Student: The target is a HicB family protein from Eubacterium, possibly just one domain of it: MDNTEKLTYAYPAVFTLKSEDNITFGFPDLGVEDIPIKAADLPRAFDIAAEVLGRWINECFILEKPLPEPTTLENLNLTPDQKGLWIEIIEA

The starting binder is a nanobody: QVQLQESGGGLVQAGGSLRLSCAVSGINFDDYVMYWYRQAPGKQRELVAIIISEPFTVYADSAKGRFTISRDNTKNTVYLQMDNLKPEDTAVYYCNARSSRSNYWGQGTQVTVSS

Modelled complex:
Amino acid sequence: MDNTEKLTYAYPAVFTLKSEDNITFGFPDLGVEDIPIKAADLPRAFDIAAEVLGRWINECFILEKPLPEPTTLENLNLTPDQKGLWIEIIEA
Amino acid sequence: QVQLQESGGGLVQAGGSLRLSCAVSGINFDDYVMYWYRQAPGKQRELVAIIISEPFTVYADSAKGRFTISRDNTKNTVYLQMDNLKPEDTAVYYCNARSSRSNYWGQGTQVTVSS
Repeated sequence: MDNTEKLTYAYPAVFTLKSEDNITFGFPDLGVEDIPIKAADLPRAFDIAAEVLGRWINECFILEKPLPEPTTLENLNLTPDQKGLWIEIIEA
Repeated sequence: QVQLQESGGGLVQAGGSLRLSCAVSGINFDDYVMYWYRQAPGKQRELVAIIISEPFTVYADSAKGRFTISRDNTKNTVYLQMDNLKPEDTAVYYCNARSSRSNYWGQGTQVTVSS
């Protein structure tokens, strides 16, 4: 179908709470780990994660690297202090 | 349709307690991070608490030690237990559900703390 539908990209982010002052996230499929988030920024956590994901996807496009297959949330090996959340972005 | 319905607000004397509930329908509740916000008259809406999962919670300084956020994924409900209430806690309290692409708000429930 040749239309204007936007492409979407979705990868699970893993958020880790070590302490109130040590909150991080990463994207296991992209090899991105331990990005810090301050507690005051948690209301924007999805926006922050989406910006990181968008930059990594754009870098892959520029460097002609293939995008990895996303791991499903069910297949993440999470510890009790972690939560997997889908991060989606829409590209034109 | 997505619905977020807060309940449990009301009038309480300073030092008292209230428990707010927010019942959520129309989403896959486990995929959402839940928030409580409040807004006093003439002030900007401010964060009170966040629950990503049990026990993964974060509190604003104003709520720390007095308020407890929790969620029950079997009932699609988030709670805010408010203890040792002060007149400064008087506000409309809103629940908020967020995912990467979605941001839903409840209609709010009034909490009034009298001296």

How does it sit?

Tutor: Every structure and outcome here is a computer prediction, untested by experiment. Numbering is sequential along each chain, with no antibody scheme.

In the binder's CDR1, Asp30 makes a salt bridge and a backbone hydrogen bond with target Lys83, Val33 rests on target Phe46 and Leu85, and Tyr35 meets target Leu42 and Pro43. In CDR2, Ile50 and Val58 also lean on that Leu42, while Phe56 covers target Phe15, Thr16 and Leu17. In CDR3, Arg98 pairs with target Asp47, Ser100 hydrogen-bonds to the backbone of target Glu88, and Arg101 lies alongside.

Student: Take binder Phe56, on that Phe15 to Leu17 stretch. If F56Y were made, would binding suffer?

Tutor: Yes, it is predicted to suffer. Tyrosine keeps target Leu17 and reaches Asp81, but leaves Phe15 and Thr16. The added hydroxyl may displace the ring from a largely nonpolar seat.

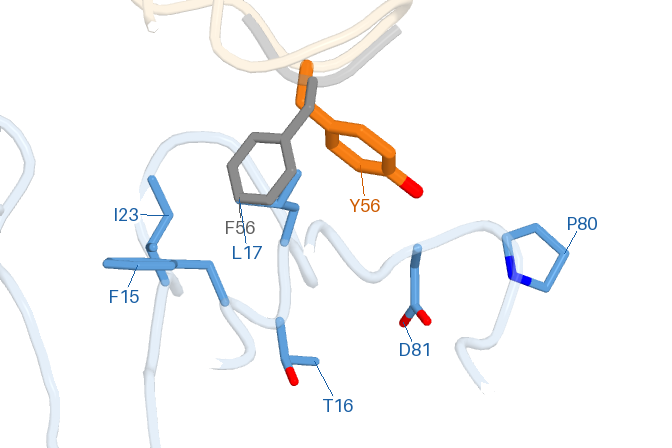
F56Y near target Phe15, Leu17 and Asp81, with the old side chain gray, the new one orange and target residues blue. Each close-up shows one of several predicted models, with close polar atoms joined by dashes; the discussion ignores those that don't recur across predictions.

Student: Will the target be bound less tightly after F56T, which removes the ring from that stretch?

Tutor: Yes, less tightly in the model. Threonine reaches only target Leu17, which binder Ile52 now touches too. It is probably too small to cover the patch.

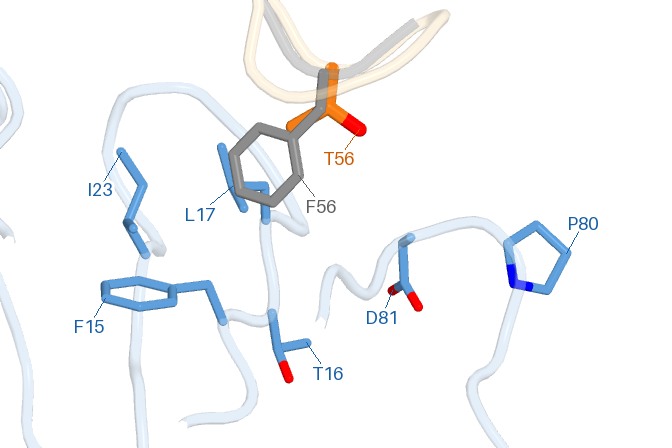
F56T near target Phe15, Thr16 and Leu17.

Student: Binder Asp31 in CDR1 grazes target Leu73 and Leu85, and Ser100 sits against target Phe46, Ile87 and Glu88. Tell me if D31V+S100E compromises binding.

Tutor: Yes, severely, by prediction, and no reliable pose emerges. A glutamate beside target Glu88 could be repelled, but I can't separate the two replacements.

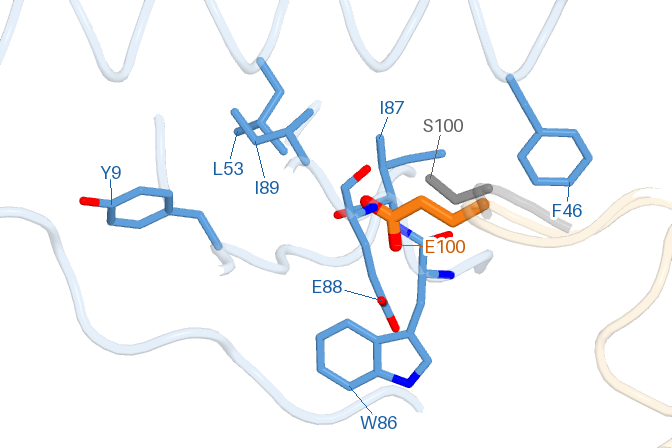
S100E laid onto the earlier design's pose, near target Phe46, Ile87 and Glu88.

Student: Binder Ser99 only brushes target Phe46. Should F56Y+S99D, which also alters the ring on target Leu17, go into the affinity-maturation round?

Tutor: No, it seems to undermine predicted binding badly. Tyr56 holds only target Leu17, and Asp99 still just brushes Phe46. This is worse than F56Y alone, so the aspartate probably adds harm, perhaps because target Asp47 and Glu88 make the area acidic.

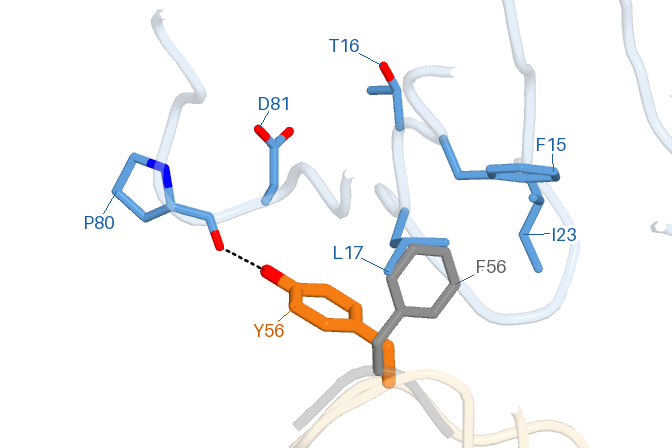
F56Y in the double mutant, near target Phe15, Leu17 and Asp81.

Student: Binder Arg101 lies on target Glu88 and Ile90. Would R101Y make the binder better?

Tutor: Probably not; it looks worse in the model. Tyrosine hardly reaches target Glu88 and leaves Ile90, and binder Asp30 loses its backbone bond to target Lys83. A long, positive side chain likely suits Glu88 better.

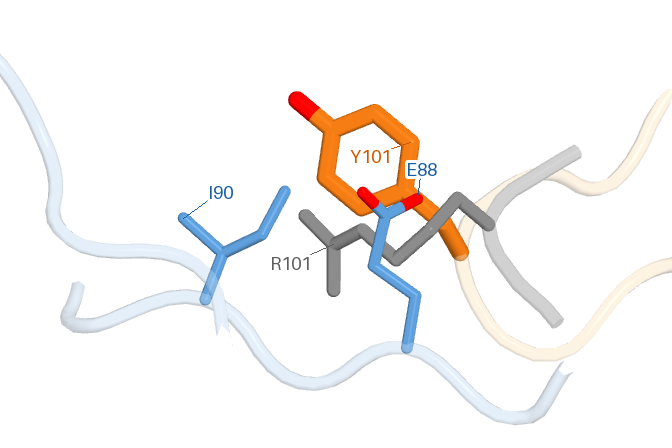
R101Y beside target Glu88 and Ile90.

Student: Hypothetically, would D31L, where the aspartate skims target Leu73 and Leu85, make binding worse or better?

Tutor: Worse, the prediction says. Leucine still only skims them, although binder Ser100 gains a bond to the backbone of target Trp86. A greasy side chain may gain nothing where it can't be buried.

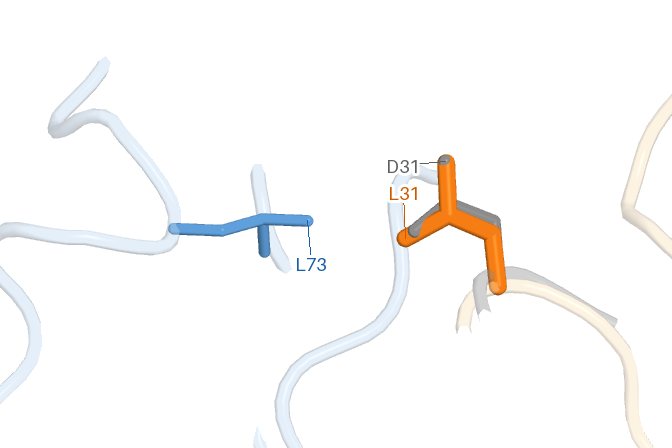
D31L near target Leu73.

Student: In CDR2, Pro55 has no lasting contact and Thr57 grazes target Leu17. If P55G+T57I were made, would binding suffer?

Tutor: No, it is expected to hold steady. Gly55 grazes target Leu17, Ile57 makes no lasting contact, and binder Asp30 loses its salt bridge. Both positions seem peripheral. The starting sequence remains the working design.

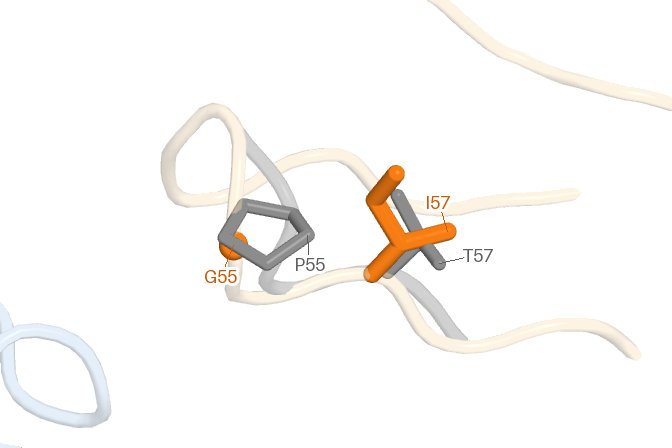
P55G+T57I, with no target residue close enough to draw.

Student: Will the target be bound less tightly after P55D, changing only that uninvolved proline?

Tutor: No, more tightly by prediction, and this mutant becomes the working design. Asp55 has no lasting contact either, and binder Asp30 loses its salt bridge to target Lys83, so the contacts don't explain the gain. Removing proline may let the loop settle differently.

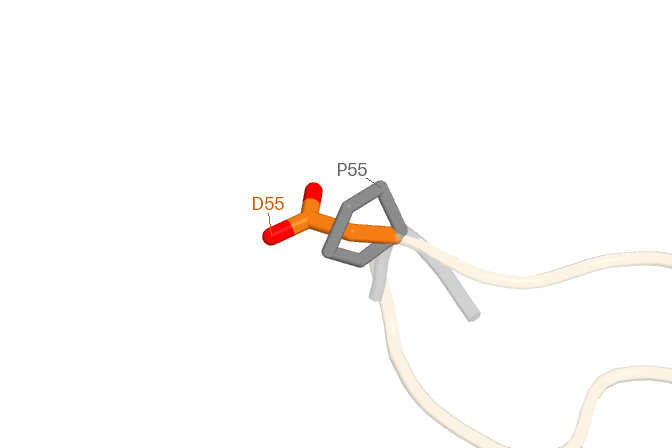
P55D, with no target residue close enough to draw.

Student: With Asp55 in place, binder Phe56 sits on target Leu17, Ser19 and Ile23. Tell me if F56Y compromises binding here.

Tutor: Yes, modelled binding is compromised. Tyrosine keeps those contacts and even adds hydrogen bonds to the backbone of target Ser19 and Glu20. Those may not repay the cost of taking a hydroxyl out of water.

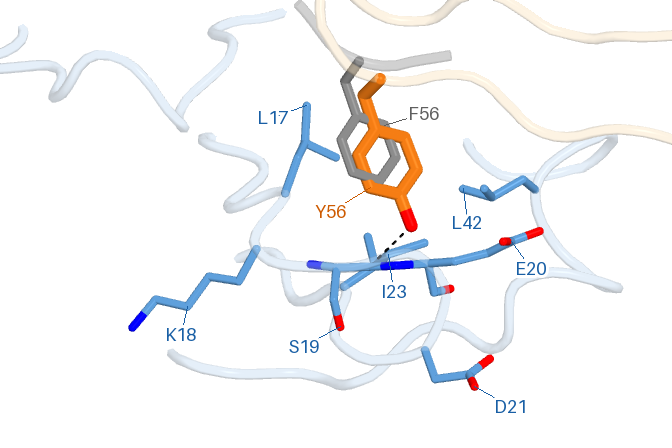
F56Y near target Leu17, Ser19, Glu20 and Ile23.

Student: Binder Arg98 rests on target Phe46 and pairs with Asp47, while Ser100 touches target Ile87 and bonds to the Glu88 backbone. Should R98G+S100T go into affinity maturation?

Tutor: No, predicted binding falls sharply, and the placement becomes too uncertain to read contacts from. Glycine removes a side chain and threonine could crowd the target's strand, but either or both may be responsible.

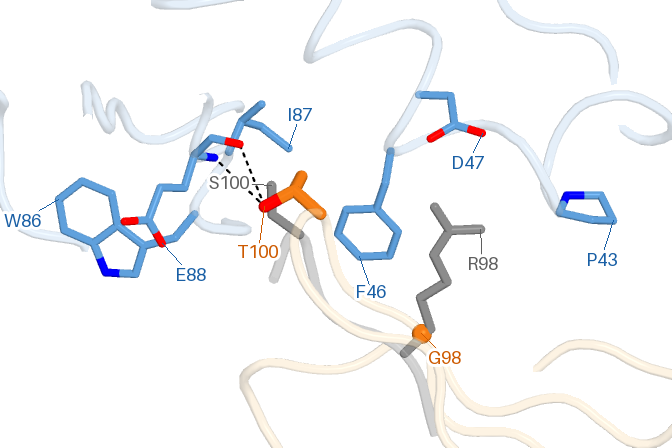
R98G+S100T near target Phe46, Asp47, Ile87 and Glu88.

Student: Would R98Y, on its own at that Phe46 and Asp47 site, make the binder better?

Tutor: Probably not; it looks far worse in the model. Tyrosine keeps target Phe46 and hydrogen-bonds to Asp47. Binder Ser99 gains contact with Phe46 too, and Ser100 bonds to the target's Trp86 backbone. The lost salt bridge or the ring's bulk may outweigh all that.

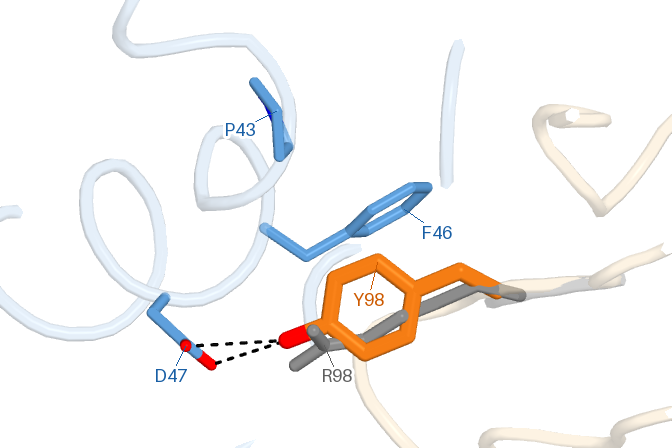
R98Y near target Pro43, Phe46 and Asp47.

Student: Binder Ser99 grazes target Phe46, and Ser100 holds the target's Glu88 backbone. Hypothetically, would S99V+S100N make binding worse or better?

Tutor: Worse, as computed. Val99 settles on target Phe46, and Asn100 bonds to the backbone of both Trp86 and Glu88. But binder Arg101 leaves Glu88, and Asp30 loses its bond to target Lys83. Together, the larger residues may shift the binder at a cost elsewhere.

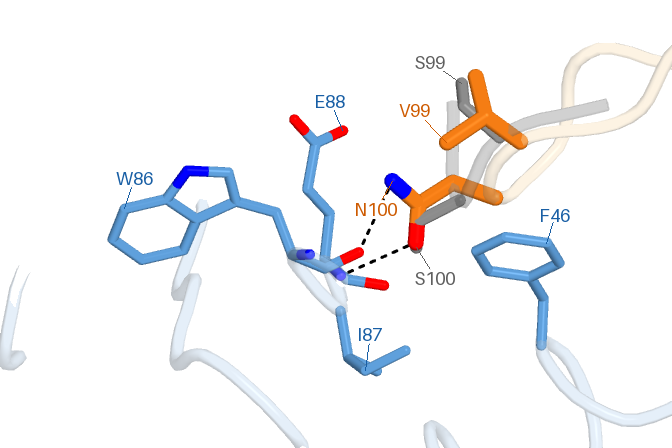
S99V+S100N near target Phe46, Trp86, Ile87 and Glu88.

Student: If S99R were made, replacing just the serine that grazes target Phe46, would binding suffer?

Tutor: Yes, it is predicted to, even though Arg99 forms a salt bridge with target Glu88. The contacts give no clear reason; this spot may simply favor a small residue.

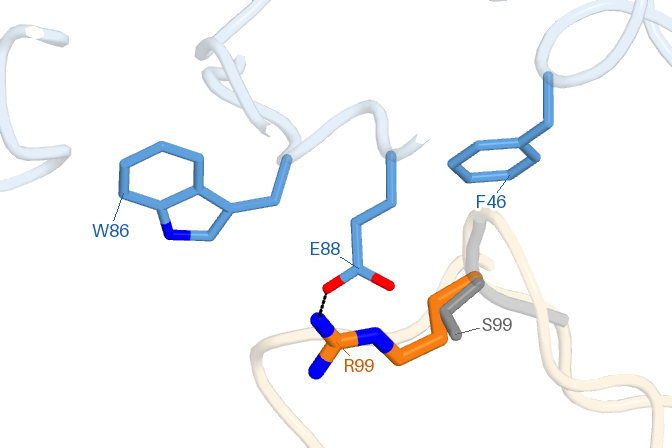
S99R near target Phe46, Trp86 and Glu88.

Student: Will the target be bound less tightly after D31E, at the edge by target Leu73 and Leu85?

Tutor: No, about equally tightly in the model. Glutamate just brushes target Leu85. Keeping the charge at an apparently exposed position seems harmless, and the working design keeps Asp31.

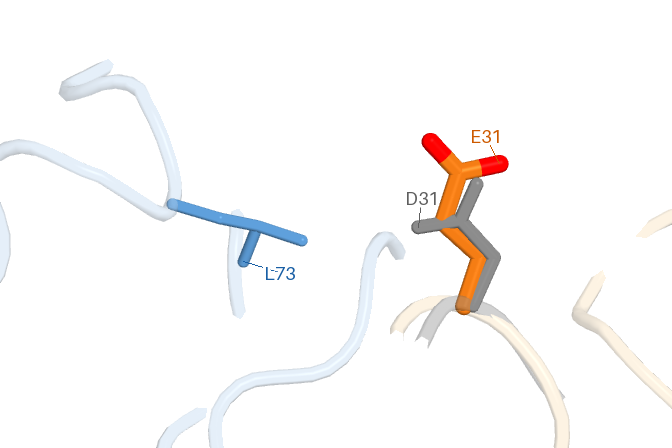
D31E near target Leu73.

Student: Binder Asn28 in CDR1 has no lasting contact, and Ile52 in CDR2 touches target Leu17, Leu42 and Lys83. Tell me if N28D+I52L compromises binding.

Tutor: It doesn't; it strengthens predicted binding, and both replacements join the working design. Asp28 stays off the target, Leu52 keeps only target Lys83, and binder Phe56 gains target Gln82. Leucine's shape might let that ring seat better, but neither replacement is tested alone.

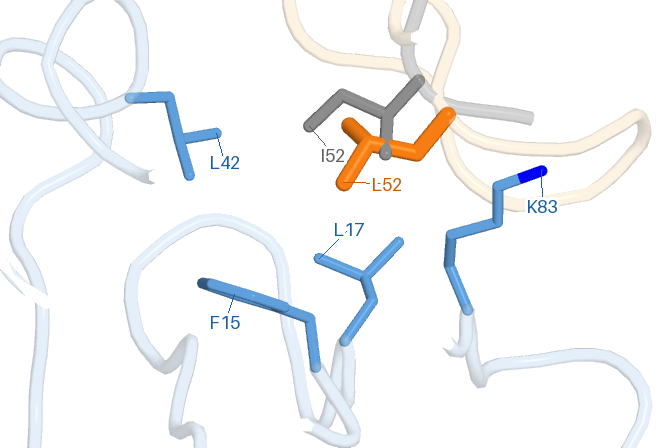
I52L near target Phe15, Leu17, Leu42 and Lys83.

Student: Binder Asp55 now touches target Pro80, and Phe56 spans target Phe15, Thr16, Leu17, Ile23 and Gln82. Should D55L+F56W go into affinity maturation?

Tutor: No, it seems to undermine modelled binding heavily. Leu55 loses target Pro80, while Trp56 keeps the ring's contacts and adds target Lys83. Tryptophan could be too bulky, or the loop could need its aspartate.

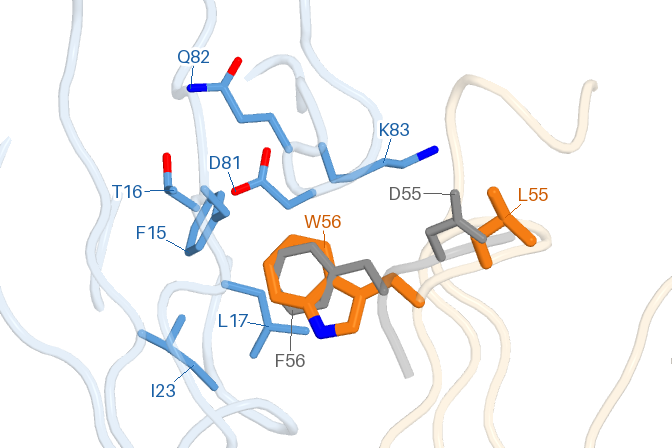
D55L+F56W near target Phe15, Leu17, Ile23, Gln82 and Lys83.

Student: With Phe56 in that broader seat, would F56T make the binder better?

Tutor: Probably not; the prediction looks worse. Threonine touches only target Leu17 and Asp81. Binder Val58 gains Leu17 and Arg98 regains its salt bridge with target Asp47, but these apparently can't replace the ring.

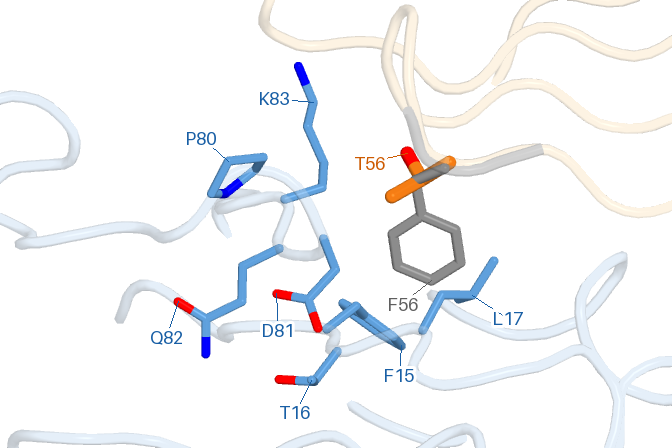
F56T near target Phe15, Leu17, Asp81 and Gln82.

Student: Binder Tyr32 in CDR1 brushes target Lys83 and Leu85, and Arg98 now bonds to the target's Pro43 backbone. Hypothetically, would Y32L+R98P make binding worse or better?

Tutor: Worse, by prediction. Leu32 makes a backbone bond with target Lys83, and Pro98 lies on target Phe46. Despite some gains nearby, binder Val33 leaves Phe46 and framework Lys64 loses its salt bridge with target Glu20. The pair may tilt the binder.

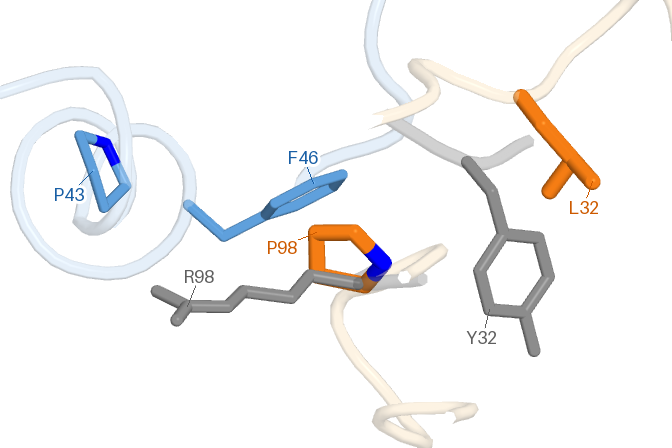
Y32L+R98P near target Pro43 and Phe46.

Student: Binder Ser53 in CDR2 skims target Pro80 and Gln82. If S53A+R98H were made, again replacing the arginine bonded to target Pro43, would binding suffer?

Tutor: No, it is expected to hold steady. Ala53 skims the same residues, His98 rests on target Phe46, and binder Tyr35 bonds to the target's Leu42 backbone. Arginine thus seems replaceable in this setting, perhaps because it has no steady salt bridge to lose. The working design stays as it is.

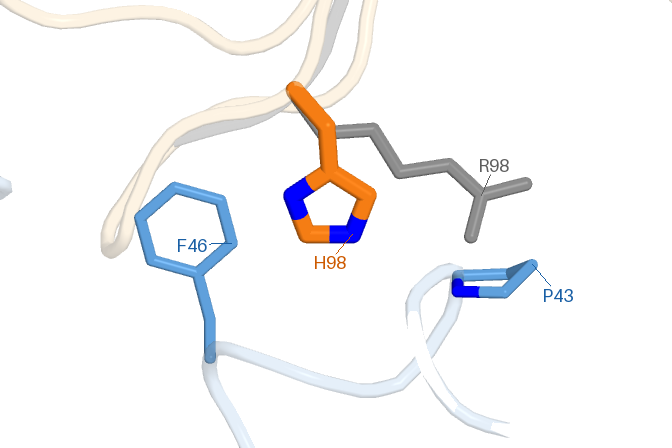
R98H near target Pro43 and Phe46.

Student: Which design comes out best overall?

Tutor: The one carrying N28D+I52L+P55D. It is predicted to bind far better than the start, with a confidently modelled interface: QVQLQESGGGLVQAGGSLRLSCAVSGIDFDDYVMYWYRQAPGKQRELVAIILSEDFTVYADSAKGRFTISRDNTKNTVYLQMDNLKPEDTAVYYCNARSSRSNYWGQGTQVTVSS

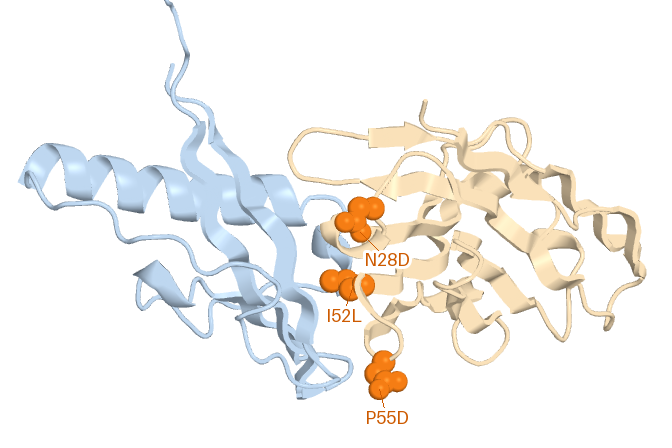
The final complex, with the target pale blue, the binder pale orange and side chains that differ from the start as orange spheres.

Student: So what does this target want from a binder?

Tutor: The predictions favor phenylalanine at binder position 56, against target Phe15, Thr16, Leu17, Ile23 and Gln82; tyrosine and threonine repeatedly do worse. Nearby they favor Asp55, and Leu52 taken together with Asp28.

In CDR3 they favor small serines at 99 and 100, the latter bonding to the target's Glu88 backbone, and Arg101 pairing with that glutamate's side chain. Position 98 suits arginine, with histidine tolerated alongside Ala53.

Binder Val33, Tyr35, Ile50 and Val58 supply nonpolar surface for target Leu42, Pro43, Phe46 and Leu85, while Asp30 holds target Lys83 and Lys64 pairs with target Glu20. None of these is varied, so their importance is inferred from the pose.

The predictions argue against tyrosine at 98 or 101, leucine at 31 and, less certainly, acidic residues at 99 or 100. They also warn against trusting added contacts, since several mutants gain hydrogen bonds or a salt bridge and still fare worse.